Client: The target is a META domain-containing protein from Parapedobacter tibetensis, possibly just one domain of it. The binder is an antibody Fv.

Target sequence: MIPFLLQIAGETQENSPVYIRFDKAKGSVNGFSGCNRFFGNFHNQDDYIKFNQLASTRMACAEAHKNKLEQEFLAILRDELLRFDVADQTLNIYKDDKLLLMFGLGPLEAL

Starting heavy and light chains: VH: QVQLQESGPGLVAPSQSLSITCTVSGFSLTSSFVNWVRQPPGKGLEWLGMINPAGNTGYNSALKSRLSISKDNSKSQVFLKMNSLHTDDTARYYCAREVPEVLLYWGQGTTLTVSS VL: DIVLTQSPASLSASVGETVTITCRASGNVRDFLAWYQQKQGKSPQLLVYYADNLLDGVPSRFSGSGSGTQYSLKINSLQPEDFGSYYCQHSFLDPWTFGGGTKLEIK

The predicted pose of the binder on its target:
């Protein structure tokens, strides 16, 4: 299942190419943050999730708003205390009960 | 239905430049990566490069000085340009749609012959 | 750049045999490793992604395995339609590279 970004900080993202992929067996994560590929590790326990060692390629988008959106996305993932849930084909990431990221879940072959 | 189709000149003289067009349908170039791969006659596959949804590119290290990948999102077209052609550039050229880190959908390829 | 070394370069086998093709990476590709089949005159087709995930519709006699720098594609109970060339490919970091290929011939 490849989660693609639907919302960031309450703002809808139509047809966003931003995605995150989890490998639960290895505790690894990778994806595309808008301008760059990224990869790292994650750990989750109960409804908490934490991302570690996030690294990315170093390209800039031509459009400034895409660079800012990428920076916001990665900054959210780097936060120390996030909660998550999965509901009705969405993956949701929270800080202090605020929804910060919503991803739509879909099978690889549907892309 | 996802489709990719390459079109190019077929035959080009050495030292000239190549331009191959990949026309896509069934997906948007603003949401997908497209990669280029070539295969010389009787030989293996060689990755040439890619263009991401934002228009950023990455290239094969050995060919980087001669390659340029660009796209026109509104026309659903991706372009491969290669300068200073050699006879060793004779190959079948493919474009492929990347589905997160794998090349799931391929065009049929177009053959380029570099000969005087 | 990460170099992928496939072995064997060519292989002949009979229907019903089990074959294994290997792919050795010059650096850790973190399971970003795919296997493609290419039949004569056709475009490559994805078989296995992320080292060991079989694409839907690919026969279950195909399996991928490995980690780090060592990966394998195994074909159990070889069928006539399995002849062709096989390529591994890593997608960890740019530049991506393919292995040199393995030509599988059926006796």
């Amino acid at each position: 299942m490849i989660p693609f970004l639907l919302q960031i900080a309450g703002e809808t993202q139509e047809n966003s190419p931003v995605y995150i992929r989890f490998d639960k067996a290895k505790g690894s994560v990778n994806g595309f943050s808008g301008c760059n590929r990224f990869f790292g590790n994650f750990h989750n326990q109960d409804d908490y999730i934490k991302f570690n060692q996030l690294a990315s390629t170093r390209m800039a988008c031509a459009e400034a708003h895409k660079n800012k959106l990428e920076q916001e996305f990665l900054a959210i993932l780097r936060d120390e205390l996030l909660r998550f849930d999965v509901a009705d084909q969405t993956l949701n990431i929270y800080k202090d009960d605020k929804l910060l990221l919503m991803f739509g879940l879909g099978p690889l072959e549907a892309l | 239905q996802v489709q990719l189709q390459e079109s190019g000149p077929g035959l080009v003289a050495p030292s000239q430049s190549l331009s191959i067009t990949c026309t896509v349908s069934g997906f948007s170039l603003t949401s997908s990566f497209v990669n280029w791969v070539r295969q010389p006659p009787g030989k293996g596959l060689e990755w040439l490069g890619m263009i991401n949804p934002a228009g950023n590119t990455g290239y094969n290290s050995a060919l980087k000085s001669r390659l340029s990948i660009s796209k026109d999102n509104s026309k659903s077209q991706v372009f491969l340009k290669m300068n200073s052609l050699h006879t060793d550039d004779t190959a079948r050229y493919y474009c492929a749609r990347e589905v997160p880190e794998v090349l799931l959908y391929w065009g049929q390829g177009t053959t380029l012959t570099v000969s005087s | 750049d990460i170099v992928l070394t496939q072995s064997p370069a060519s292989l002949s086998a009979s229907v019903g045999e089990t074959v294994t093709i290997t792919c050795r990476a010059s650096g850790n590709v973190r399971d970003f490793l795919a296997w493609y089949q290419q039949k004569q005159g056709k475009s490559p087709q994805l078989l296995v992604y992320y080292a060991d995930n079989l694409l839907d519709g690919v026969p279950s006699r195909f399996s991928g395995s490995g980690s780090g720098t060592q990966y394998s594609l195994k074909i159990n109970s070889l069928q006539p339609e399995d002849f062709g060339s096989y390529y591994c490919q890593h997608s960890f970091l740019d530049p991506w590279t393919f292995g040199g290929g393995t030509k599988l011939e059926i006796k």

Where is the site?

Consultant: It spans target strands carrying Tyr19, Arg21, Asn30, Phe32, Arg37 and Phe39, plus loops around Pro17, Cys35, Met59 and Leu108. Numbering is sequential along each chain, and antibody residues are marked heavy or light. However plausible, all structures and outcomes here are computed, not measured.

Client: Each variant is compared with the parent sequence, the best so far. What does heavy Asn56→Tyr do?

Consultant: The asparagine hydrogen-bonds to the backbone of target Cys35 and Ala60 and rests on Met59. The variant ranks far lower. Tyrosine shifts onto target Ala60 and Cys61 and bonds to the Ala62 backbone, probably too bulky to sit where the amide does.

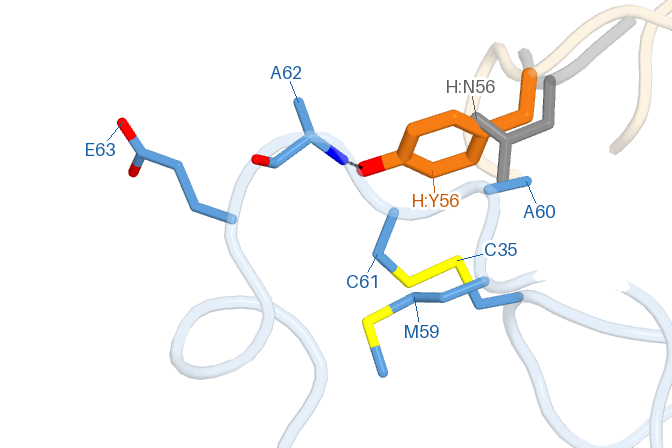
Heavy Asn56→Tyr near target Cys35 and Met59 through Glu63, with the old side chain gray, the new one orange and target residues blue. Throughout, dashed lines are the polar contacts of just the one model drawn; some don't hold up in repeat predictions, and the text doesn't count them.

Client: And heavy Ala54→Gly with light Arg30→Asn?

Consultant: The alanine grazes target Gly34 and Cys61; the arginine lies against target Phe39. The pair is expected to hurt badly. Glycine only brushes Cys61, and asparagine finds no lasting contact. Lost packing or a looser loop could each be responsible.

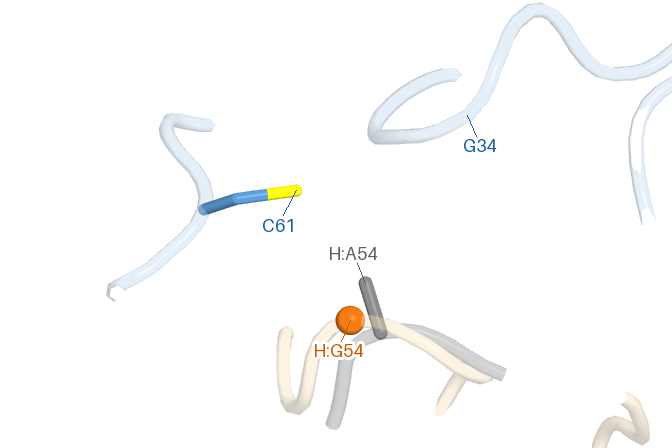
Heavy Ala54→Gly with target Gly34 and Cys61.

Client: Light Asp31 forms a salt bridge with target Lys26. What about Asp31→Glu?

Consultant: The ranking hardly moves. Glutamate keeps the bridge while approaching the like-charged target Asp23, so the extra length seems to offer no net gain.

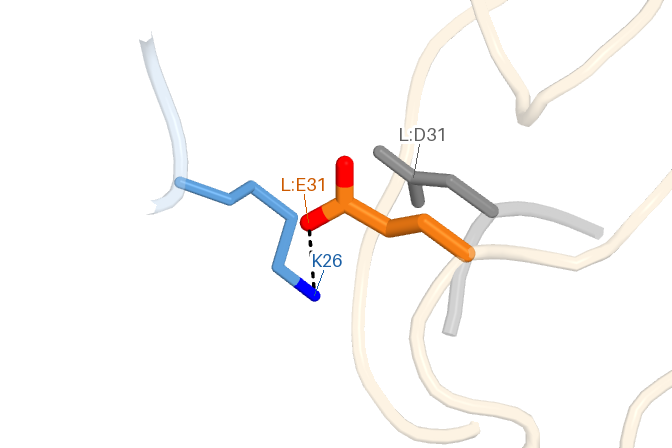
Light Asp31→Glu with target Lys26.

Client: Heavy Pro53 nestles against target Pro17 and Phe32. How does Pro53→Gly fare?

Consultant: It is far inferior by the score, and the complex cannot be placed reliably. Proline probably supplies both a nonpolar surface and a stiff CDR-H2 backbone.

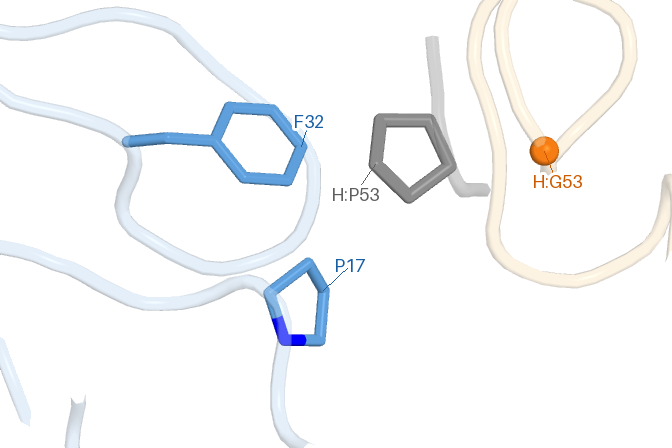
Heavy Pro53→Gly with target Pro17 and Phe32.

Client: Light Tyr50 leans on target Arg21. What of Tyr50→Val?

Consultant: That ranks lower. Valine scarcely reaches Arg21, and light Arg30 leaves target Phe39. Heavy Glu101 gains a salt bridge to Arg21, apparently too little to replace the broad ring.

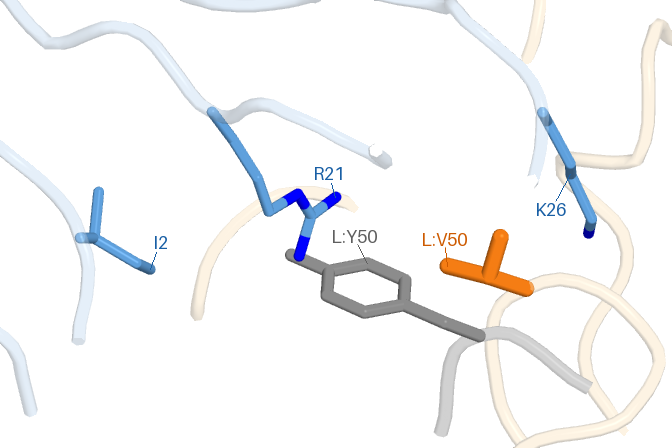
Light Tyr50→Val with target Ile2, Arg21 and Lys26.

Client: Heavy Phe33 contacts target Phe32 and Arg37. Suppose we take Phe33→Gln?

Consultant: It is expected to hurt greatly. Glutamine holds no steady contact, and heavy Glu98 loses its salt bridge to Arg37. New backbone hydrogen bonds from light Ser91 and Phe92 to Arg37 seem a poor substitute for aromatic packing.

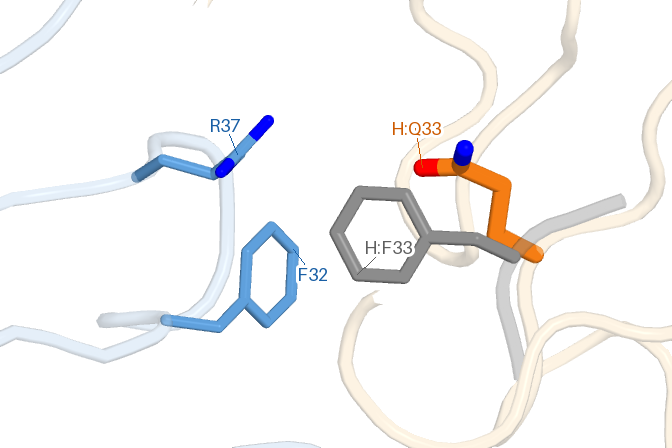
Heavy Phe33→Gln with target Phe32 and Arg37.

Client: Light Asp56 sits near target Glu109, another acid. And Asp56→Glu?

Consultant: The two are about level by the score. Glutamate adds packing and a backbone hydrogen bond with Glu109, but the like charges remain close, perhaps cancelling any benefit.

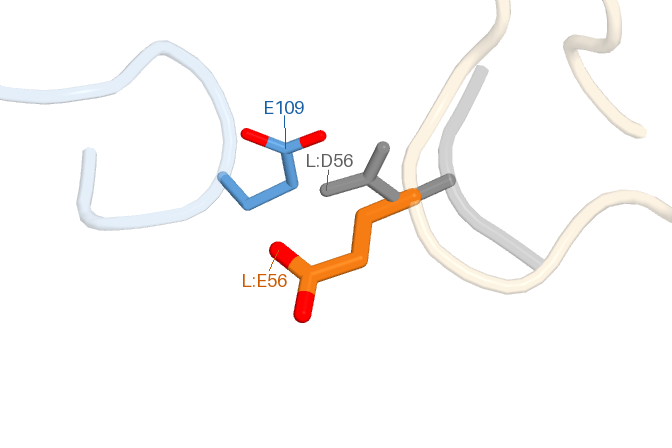
Light Asp56→Glu with target Glu109.

Client: Back at the ring against target Phe32 and Arg37, what about heavy Phe33→Tyr?

Consultant: This ranks much lower, with no dependable pose. Together with the glutamine result, it suggests a snug spot that accepts a polar group poorly, even one hydroxyl.

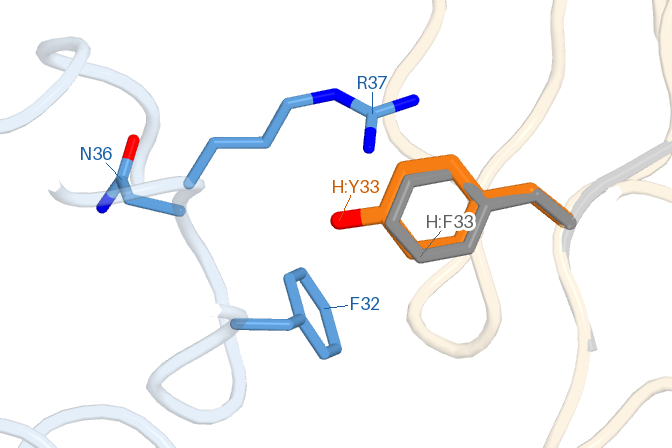
Heavy Phe33→Tyr, laid onto the parent's pose, with target Phe32, Asn36 and Arg37.

Client: Heavy Ser31 just brushes target Asn15 and Pro17. What does Ser31→Leu do?

Consultant: It is expected to help, and becomes the parent sequence. Leucine settles on Pro17, plausibly covering nonpolar surface that serine leaves open. Elsewhere, light Tyr50 gains a backbone hydrogen bond with target Lys26, and light Leu93 reaches target Arg37 and Thr57.

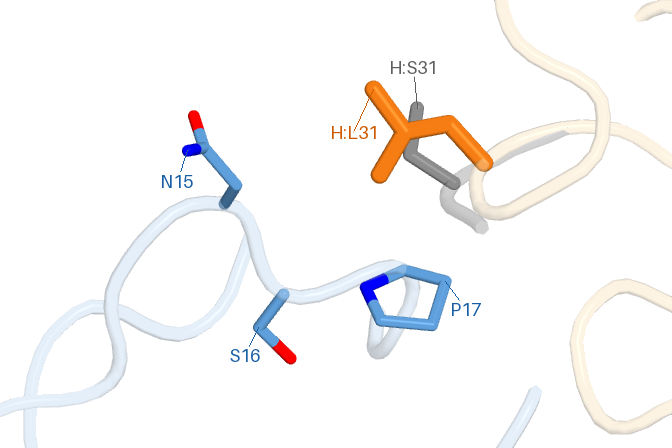
Heavy Ser31→Leu with target Asn15, Ser16 and Pro17.

Client: What about heavy Leu31→Thr with heavy Pro53→Leu?

Consultant: Both old residues touch target Pro17, and the proline also meets target Phe32. The variant is far inferior by the score and has no trustworthy pose. The glycine result makes proline's loss a suspect, though threonine may contribute.

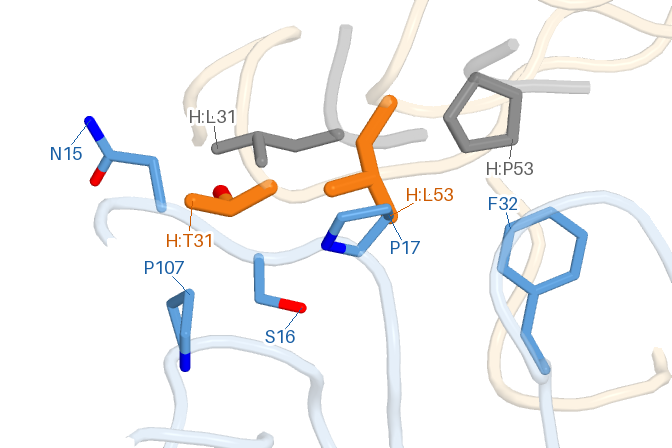
Heavy Leu31→Thr and Pro53→Leu with target Asn15, Ser16, Pro17, Phe32 and Pro107.

Client: And light Arg30→Lys with light Ala51→Tyr?

Consultant: The arginine rests on target Phe39, while the alanine skims target Lys26. Together the edits rank lower. Tyrosine lies against Lys26, but lysine has no stable partner, and the recent gains at light Tyr50 and Leu93 vanish. Arginine's flat tip may suit Phe39 better, though neither edit is isolated.

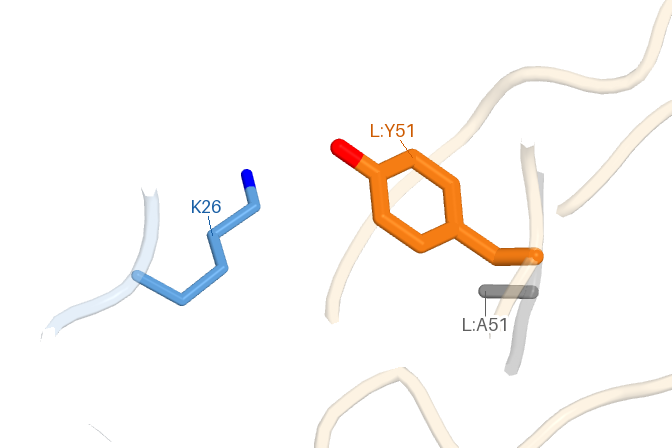
Light Ala51→Tyr with target Lys26.

Client: How about heavy Leu31→Ile with heavy Thr57→Tyr?

Consultant: The leucine covers target Pro17, and the threonine only grazes target Met59. Little change is expected. Both replacements make those same contacts, which may explain the tie, although heavy Asn56 loses its bond to target Cys35 and light Tyr50 its bond to target Lys26.

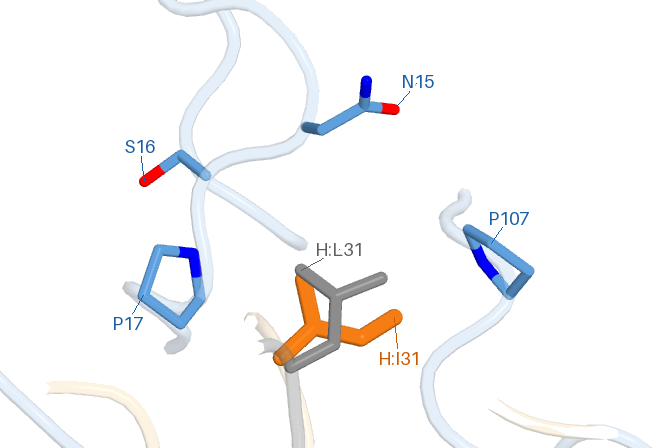
Heavy Leu31→Ile with target Asn15, Ser16, Pro17 and Pro107.

Client: Light Phe32 touches target Asn30 and Phe39. What happens with Phe32→Leu?

Consultant: It is superior by the score and is carried forward. Leucine keeps Asn30 and trades Phe39 for target Arg21. Heavy Leu31 reaches target Asn15 and heavy Arg97 bonds to the target Leu111 backbone, while a few other contacts lapse. The smaller side chain may let both chains settle more comfortably.

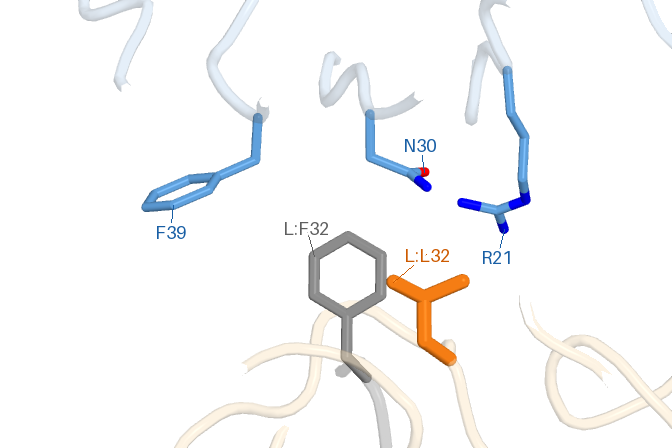
Light Phe32→Leu with target Arg21, Asn30 and Phe39.

Client: What of heavy Asn56→Asp with heavy Pro100→Lys?

Consultant: The asparagine bonds to the target Cys35 backbone and touches Met59; the proline fits against target Phe4, Tyr19 and Leu108. The pair ranks far lower, and its placement is uncertain. Aspartate cannot donate a hydrogen bond as the amide can, and lysine brings charge to a greasy patch, so either could be at fault.

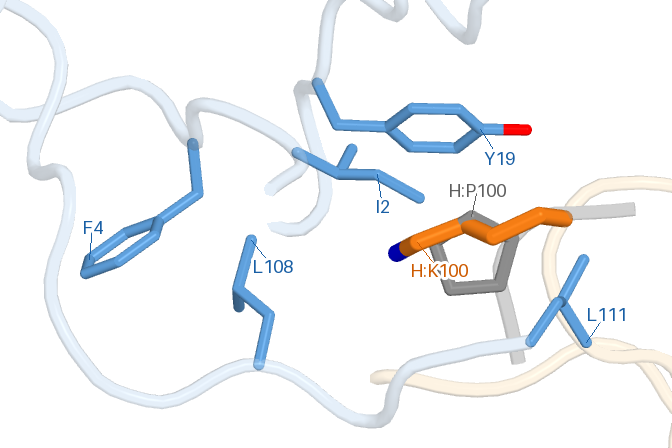
Heavy Pro100→Lys with target Ile2, Phe4, Tyr19, Leu108 and Leu111.

Client: And heavy Glu101→Asp with light Asp31→Glu?

Consultant: Heavy Glu101 packs and hydrogen-bonds with target Tyr19 and pairs with target Arg37. Light Asp31 bridges to target Lys26, near Asp23. This variant ranks higher and becomes the parent sequence. Heavy Asp101 bonds to target Tyr19 and Asn30, while light Asp94 picks up a salt bridge to Arg37. Light Glu31 touches Lys26 without a bridge. That edit alone is neutral in an earlier parent, which hints that the shorter heavy-chain acid matters without establishing it.

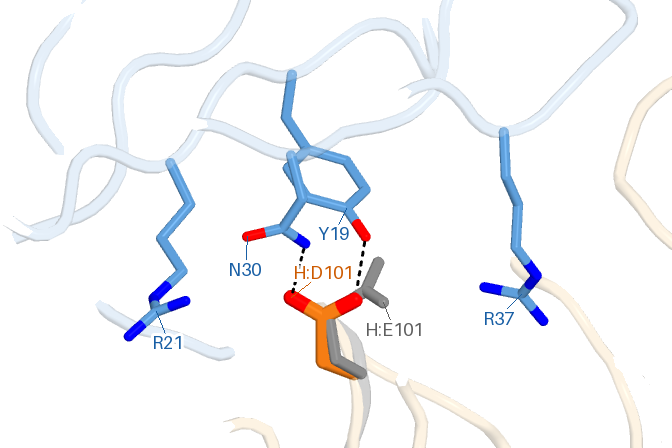
Heavy Glu101→Asp with target Tyr19, Arg21, Asn30 and Arg37.

Client: Heavy Leu31 now spans target Asn15, Ser16 and Pro17. What about Leu31→Val?

Consultant: It ranks about the same, so leucine stays. Valine keeps only Asn15, and the contacts do not explain why that costs so little.

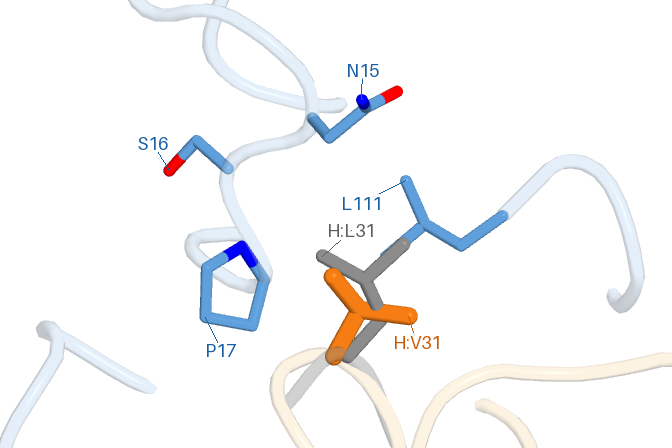
Heavy Leu31→Val with target Asn15, Ser16, Pro17 and Leu111.

Client: And heavy Thr30→Ile with light Tyr49→Pro?

Consultant: The threonine skims target Pro17; the tyrosine, a framework residue, lies on target Leu108. The combination is expected to hurt. Isoleucine adds no real contact, proline hardly reaches Leu108, and light Tyr50 slips off target Ile2. Lost packing or a distorted backbone at light 49 seems likeliest, though the edits are not separated.

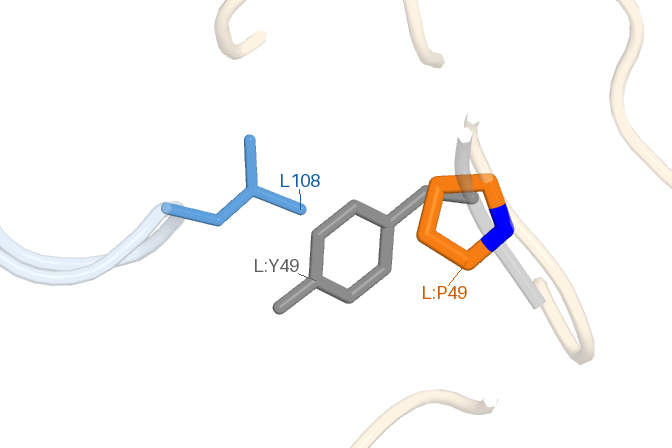
Light Tyr49→Pro with target Leu108.

Client: Which design is best overall?

Consultant: The one carrying heavy Ser31→Leu and Glu101→Asp with light Asp31→Glu and Phe32→Leu. It ranks far higher than the start, with a confidently predicted interface.

Final sequences: VH: QVQLQESGPGLVAPSQSLSITCTVSGFSLTLSFVNWVRQPPGKGLEWLGMINPAGNTGYNSALKSRLSISKDNSKSQVFLKMNSLHTDDTARYYCAREVPDVLLYWGQGTTLTVSS VL: DIVLTQSPASLSASVGETVTITCRASGNVRELLAWYQQKQGKSPQLLVYYADNLLDGVPSRFSGSGSGTQYSLKINSLQPEDFGSYYCQHSFLDPWTFGGGTKLEIK

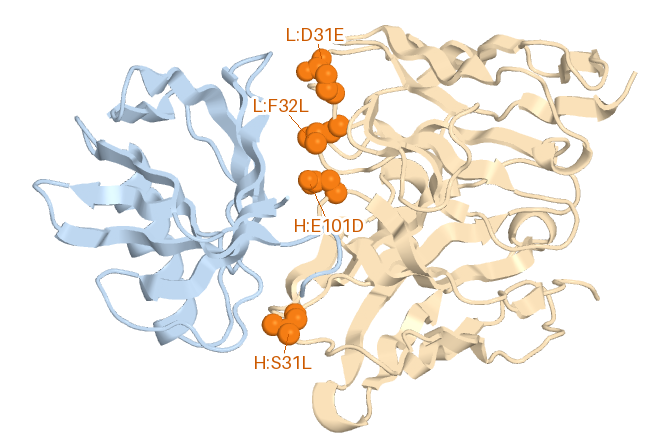
The whole final complex, target pale blue and binder pale orange, with side chains that differ from the start as orange spheres.

Client: So what does this target want?

Consultant: The predictions favor keeping heavy Phe33 and Pro53 against target Phe32, and the small amide of heavy Asn56 by the target Cys35 backbone. They favor an aliphatic residue at heavy 31, leucine at light 32, and the broad ring of light Tyr50 on target Arg21.

With less certainty, since the evidence comes from paired edits, they favor heavy Pro100 and light Tyr49 around target Leu108, light Arg30 retained, and a short acid at heavy 101 for target Tyr19 and Asn30. In the best model, heavy Glu98 and light Asp94 balance target Arg37.

Avoid polar groups at heavy 33, replacing either heavy-chain proline, bulk at heavy 56, and shrinking the light-chain tyrosines at 49 and 50. Merely lengthening the acids at light 31 or 56 is predicted to gain little.